Scientist: The target is a sugar phosphate phosphatase from Ancylostoma.

Target sequence: MKSFAPELYRELTEASIIIFKGDLNYRKLVGDREWPYETPFKTALCGFLPAPVLAVRTLKAETVAGLPEDVAERMRNEPDRKWMITGDYGVAQLAF

Starting minibinder: GKPIIFIDPDDDSEKIKKVILESSKLLSQVIFEKKAEIATIFLEFERIPGTNGYTVKILKIFN

The predicted pose of the binder on its target:
């Protein structure tokens, strides 16, 4: 998210909330890297928090942070990681 | 200030709409009541048989 133009970044700081919808936006939001699932969501934002951030997405890719240990273990242990294909799970994550 | 929204072009829009609908007020309540700087809701979708629709079940709320 560090690639925003200066004018757009300024608008982001004035927003009441910034909402990111979808897996692709989520990956960009968390720095386009693989985090341990248990990494706190705010940590994964890598300092990007110009206003409150809400990320909503289905779980169809490995890139996710902010899961508690029991959820993370469940996701790692699901046979063949089939949740990435089925899209059975989702998250809504808020930071401010 | 106004909300600013970024949307994936090819996402599962019906599932995402349900996530937003089911989560937004709850996230605000969780953060307000717990004074937390983060909140996460983990959800499960279940396809409604014979349709393209889904029900949503909140499995866990944490901060």
């Amino acid at each position: 998210m560090k690639s925003f133009a200066p004018e757009l970044y300024r608008e982001l700081t004035e927003a009441s909330i910034i909402i990111f919808k979808g897996d692709l936006n989520y990956r960009k939001l968390v720095g386009d890297r693989e985090w341990p699932y248990e990494t706190p969501f705010k940590t994964a934002l890598c300092g990007f928090l110009p206003a409150p951030v809400l990320a909503v997405r289905t779980l169809k890719a490995e890139t996710v942070a902010g899961l508690p240990e029991d959820v993370a273990e469940r996701m790692r242990n699901e046979p063949d990681r089939k949740w990435m294909i089925t899209g059975d799970y989702g998250v809504a994550q808020l930071a401010f | 200030g106004k909300p600013i929204i970024f949307i994936d072009p090819d996402d599962d829009s019906e599932k995402i709409k349900k996530v937003i609908l089911e989560s937004s007020k709850l996230l605000s309540q969780v953060i307000f009541e717990k004074k937390a700087e983060i909140a996460t809701i983990f959800l499960e979708f279940e396809r409604i048989p014979g349709t393209n629709g889904y029900t949503v079940k909140i499995l866990k709320i944490f901060n």

All structures and binding outcomes here are computed predictions, not assay measurements.

The first mutant changes the binder's G to I at position 1, K to Q at position 2 and F to I at position 62. G1 grazes target E14 and S16, K2 pairs backbones with S16, and F62 rests on target L67 and P68. Is this neutral for binding?

Colleague: No, it's predicted to be detrimental. Binder I1 meets target S16 and Q2 keeps the backbone bond, but I62 loses target L67. That lost packing may matter, though no replacement is isolated.

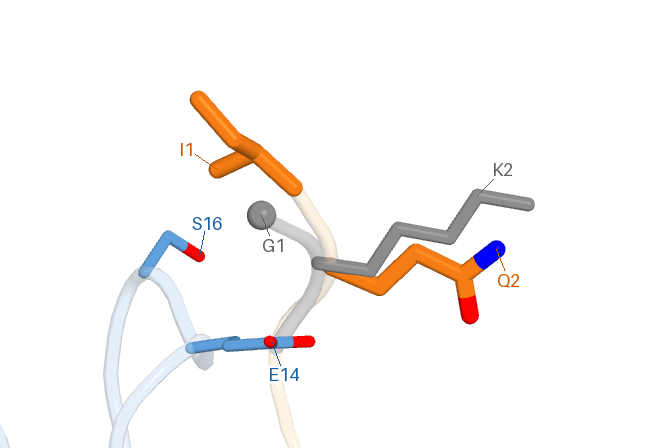
G to I at position 1 and K to Q at position 2 near target E14 and S16, with old side chains gray, new ones orange and target residues blue. Here and below, any dashes link polar atoms that lie close in one sampled model; only those that persist from model to model count as bonds in the text.

Scientist: Binder D12 has no stable target contact. Is D to N at position 12 beneficial, detrimental or neutral?

Colleague: Detrimental, by prediction. N12 only brushes target K21, and contacts shift around binder positions 2 to 4. The local contacts don't explain the loss.

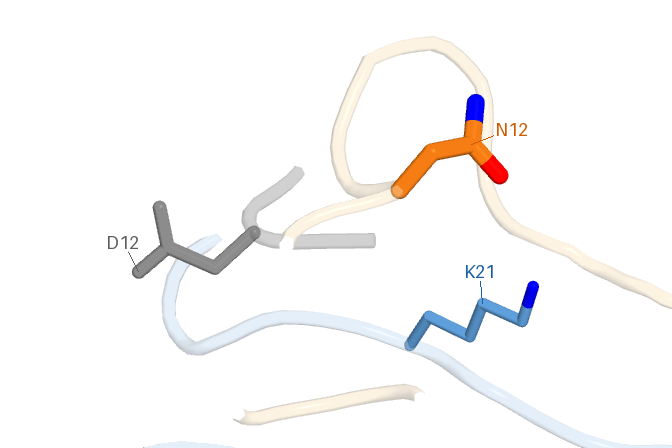
D to N at position 12 near target K21, with the old binder overlaid on the new pose.

Scientist: Binder F6 nestles among target F4, L12, I18 and F20, I31 touches target L94 and F96, and F45 lies along target D88 to G90. How would F to A at position 6, I to V at position 31 and F to Y at position 45 change engagement?

Colleague: They weaken modelled engagement. Y45 gains a hydrogen bond to target T58, but A6 packs only against F20, and V31 loses L94. Reduced hydrophobic burial is a plausible cause.

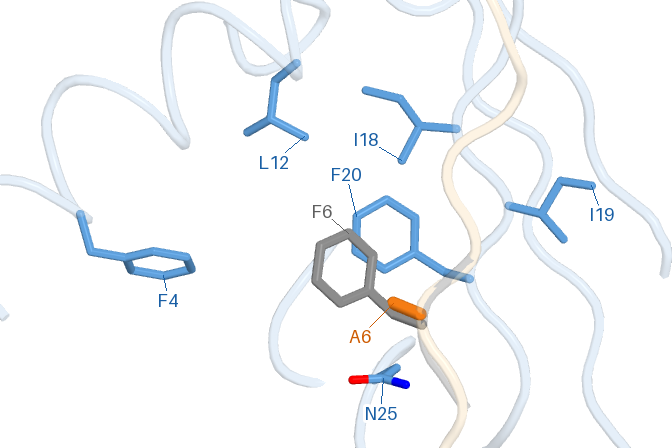
F to A at position 6 among target F4, L12, I18 and F20.

Scientist: Binder D8 pairs backbones with target K21 and hydrogen-bonds to target D23, L24 and N25. Does D to I at position 8 lose affinity?

Colleague: Yes, predicted affinity falls sharply. I8 merely leans on K21, and those bonds vanish. Aspartate probably caps the start of the target helix, which a hydrocarbon side chain cannot do.

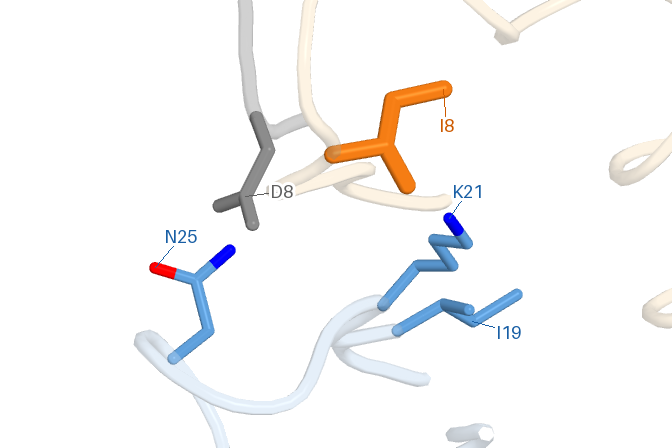
D to I at position 8 near target I19, K21 and N25, with the old binder overlaid on the new pose.

Scientist: Take P to A at position 3, D to G at position 8 and T to I at position 40. Binder P3 skims target S16 and I17, D8 makes that cap, and T40 hydrogen-bonds to target Q93. Is this mutant neutral?

Colleague: No, it's computed to be strongly detrimental, with no reliable binding arrangement. Losing D8 again is a likely contributor, but the other replacements may hurt too.

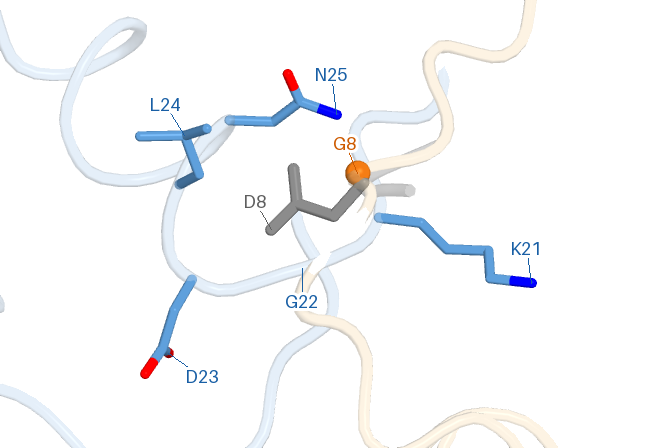
D to G at position 8 beside target K21 through N25.

Scientist: Binder F45 lies along target D88, Y89 and G90. Which label fits F to E at position 45: beneficial, detrimental or neutral?

Colleague: Detrimental in the predictions, so the start remains the running best. E45 keeps the backbone bond to D88 and adds a hydrogen bond to target T58, which apparently cannot repay the ring's lost packing.

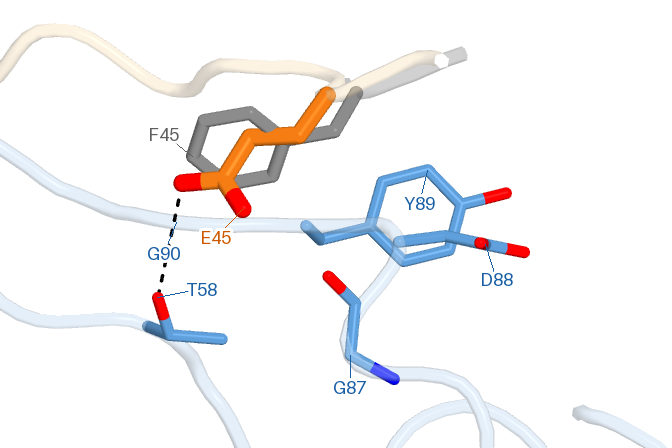
F to E at position 45 near target T58, D88, Y89 and G90.

Scientist: In the binder's helix, I20 touches target K21 and V56. How would I to L at position 20 change engagement?

Colleague: It strengthens predicted engagement, giving a new running best. L20 keeps only V56, while binder L27 moves from target A92 to L54, and binder V30 gains target L94 and F96. Leucine may let the helix settle better.

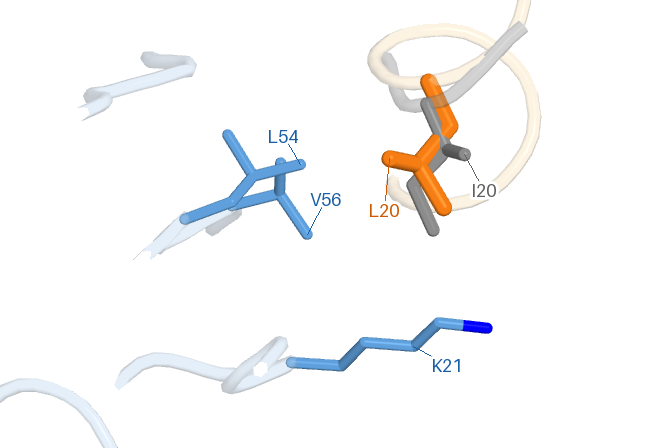
I to L at position 20 near target K21, L54 and V56.

Scientist: Binder I4 packs against target E11, L12 and A15, L27 against target L54 and L94, and binder K60 forms a salt bridge with target D70. Do I to K at position 4, L to F at position 27 and K to L at position 60 cost affinity?

Colleague: Yes, a large loss is predicted. F27 adds target A92, but K4 packs only against L12, and L60 loses the bridge. Putting charge into a largely nonpolar patch and removing a paired charge could both hurt.

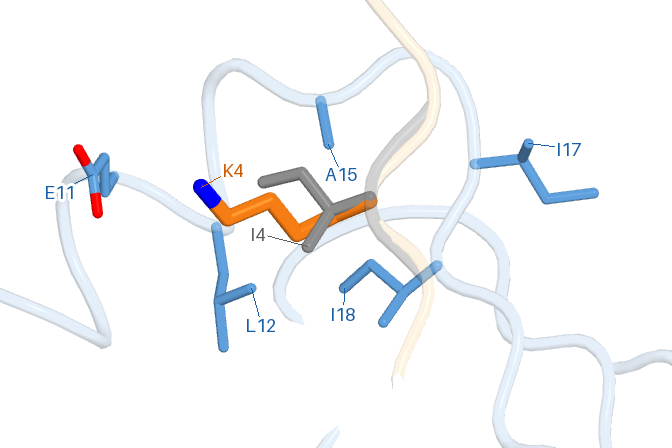
I to K at position 4 near target E11, L12 and A15.

Scientist: Binder I4 occupies that patch, L20 touches target V56, and I31 touches target L94. Are I to M at position 4, L to A at position 20 and I to A at position 31 neutral together?

Colleague: No, they're predicted to be detrimental. M4 preserves its contacts, but both alanines largely let go, and binder L27 and V30 lose packing too. The helix probably needs larger side chains to reach the target.

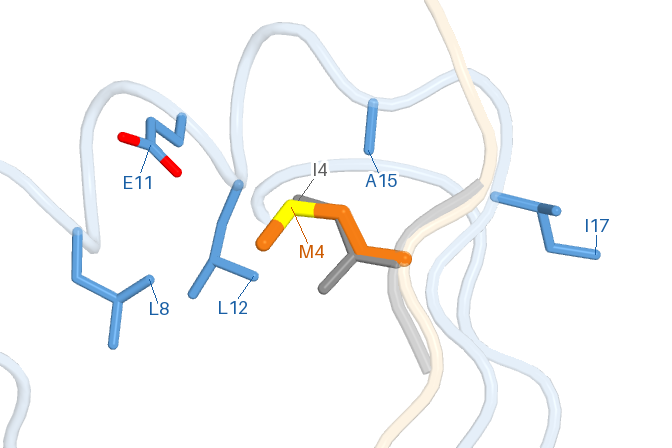
I to M at position 4 near target E11, L12 and A15.

Scientist: Consider L to M at position 20, I to L at position 31 and F to Q at position 42. The first two positions touch target V56 and L94, while binder F42 sits among target L59, V71, M75 and Y89. Beneficial, detrimental or neutral?

Colleague: Strongly detrimental by prediction, and no dependable complex emerges. Polar glutamine in that hydrophobic pocket is the natural suspect, although its effect isn't separated from the others.

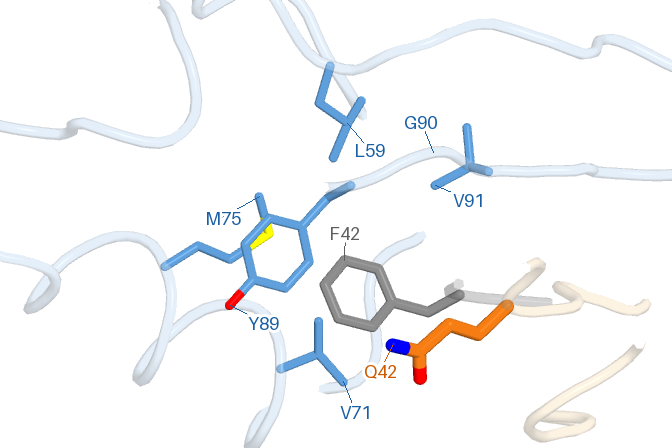
F to Q at position 42 among target L59, V71, M75 and Y89.

Scientist: Binder V19 touches target V56 and A92, I38 touches target K42 and A95, and F62 touches target P68. How would V to I at position 19, I to S at position 38 and F to E at position 62 change engagement?

Colleague: They strengthen modelled engagement, and all three enter the running best. I19 additionally reaches target G90, S38 keeps A95, and E62 keeps P68. Fuller packing at position 19 may help, while the other sites seem to tolerate polar residues.

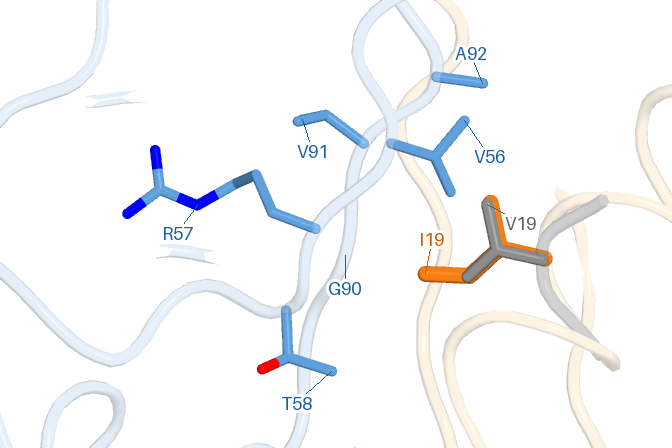
V to I at position 19 near target V56, G90 and A92.

Scientist: Next come S to D at position 13, S to W at position 24 and L to I at position 26, all binder helix sites without lasting target contact. Does this mutant lose affinity?

Colleague: No, predicted affinity is roughly preserved, and the running best stays. The new residues don't engage the target either, presumably why even tryptophan adds little.

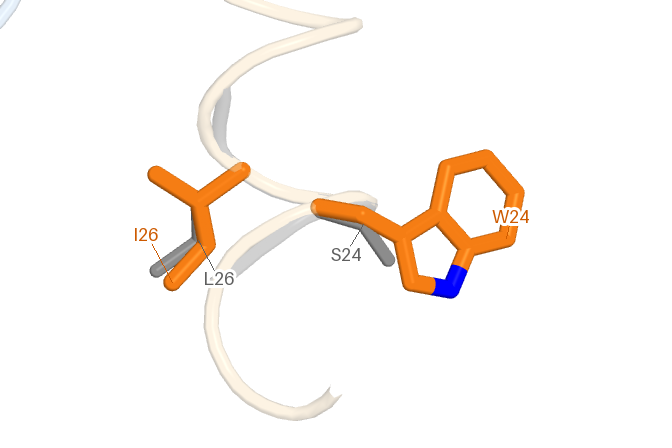
S to W at position 24 and L to I at position 26, with no target residue near enough to draw.

Scientist: Binder V30 touches target L94 and F96, I31 touches L94, and A36 grazes F96. Are V to I at position 30, I to L at position 31 and A to G at position 36 neutral?

Colleague: No, they're predicted to be beneficial, and all are carried forward. I30 and G36 keep their partners, and L31 adds target P52. Elsewhere, binder D11 engages target G22, D23 and K60, while binder D12 and E37 lose salt bridges. Broader hydrophobic coverage may explain the gain, but no single replacement can claim it.

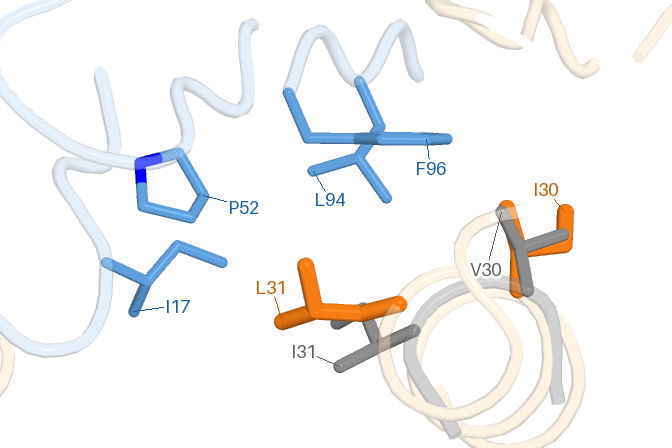
V to I at position 30 and I to L at position 31 near target P52, L94 and F96.

Scientist: Binder D11 now makes those contacts, D10 has no stable partner, and binder L59 skims target R74 and Y89. How would you label D to S at position 10, D to A at position 11 and L to G at position 59?

Colleague: About neutral in the predictions, so they aren't kept. S10 brushes target L24, G59 has no lasting contact, and A11 loses the hydrogen bond and salt bridge. Those bonds may be dispensable, or offset by new packing from binder I16 and L43.

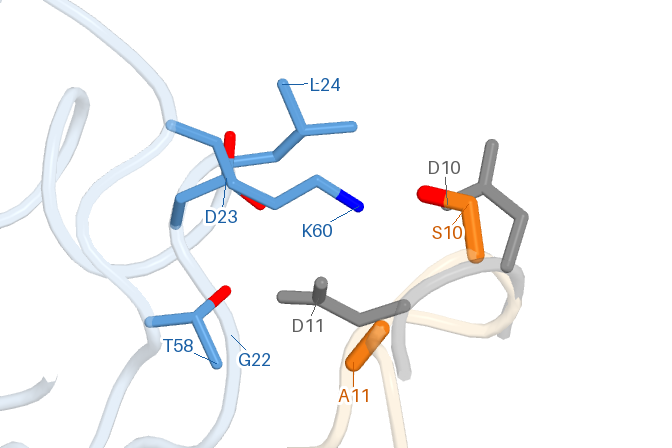
D to S at position 10 and D to A at position 11 near target G22, D23, L24 and K60.

Scientist: Binder L20 now touches both target K21 and V56. How would going back, L to I at position 20, change engagement?

Colleague: It leaves computed engagement essentially unchanged, and L20 stays. Isoleucine touches the same pair, so leucine's earlier advantage seems to depend on the surrounding sequence.

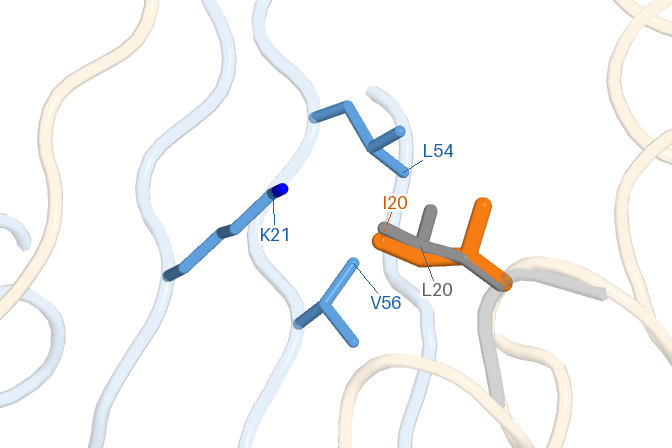
L to I at position 20 near target K21, L54 and V56.

Scientist: Binder I19 packs against target V56, G90 and A92, while E37 touches target K42. E37 and A39 also pair backbones with target F96 and L94. Do I to Q at position 19, E to P at position 37 and A to M at position 39 cost affinity?

Colleague: Yes, expected affinity drops steeply. Both backbone bonds survive, but P37 loses K42 and Q19 has no stable target contact. Losing the hydrophobic anchor at position 19 is a likely cause, though not an isolated one.

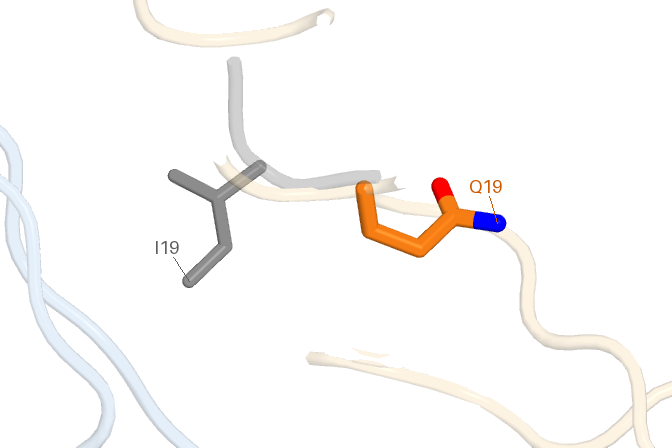
I to Q at position 19, with the old binder overlaid on the new pose and no target residue near enough to draw.

Scientist: Which design is best overall?

Colleague: The one carrying I19, L20, I30, L31, G36, S38 and E62. It is predicted to bind far better than the start, with a confidently modelled interface.

Final sequence: GKPIIFIDPDDDSEKIKKILLESSKLLSQILFEKKGESATIFLEFERIPGTNGYTVKILKIEN

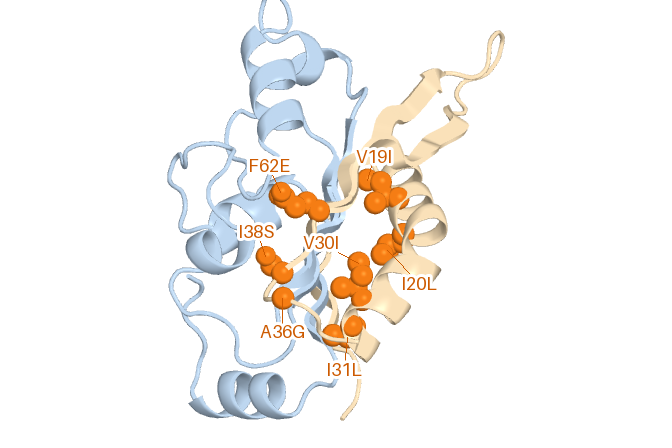
The final complex, with the target pale blue, the binder pale orange and side chains that differ from the start as orange spheres.

Scientist: What does this target want from a binder?

Colleague: The predictions favor two binder strands pairing backbones with the target: positions 4 to 8 along target I17 to K21, and 37 to 45 along target D88 to F96. Single replacements support aspartate at binder position 8, apparently as a helix cap, and phenylalanine at 45. Combined replacements suggest keeping hydrophobic residues at 4, 6 and 42, and perhaps lysine at 60 opposite target D70.

On the binder's helix, they favor isoleucine or leucine at 19, 20, 30 and 31, covering target P52, V56, A92, L94 and F96. They disfavor removing D8, shrinking hydrophobic anchors to alanine, or making those anchors polar, even in exchange for a new hydrogen bond.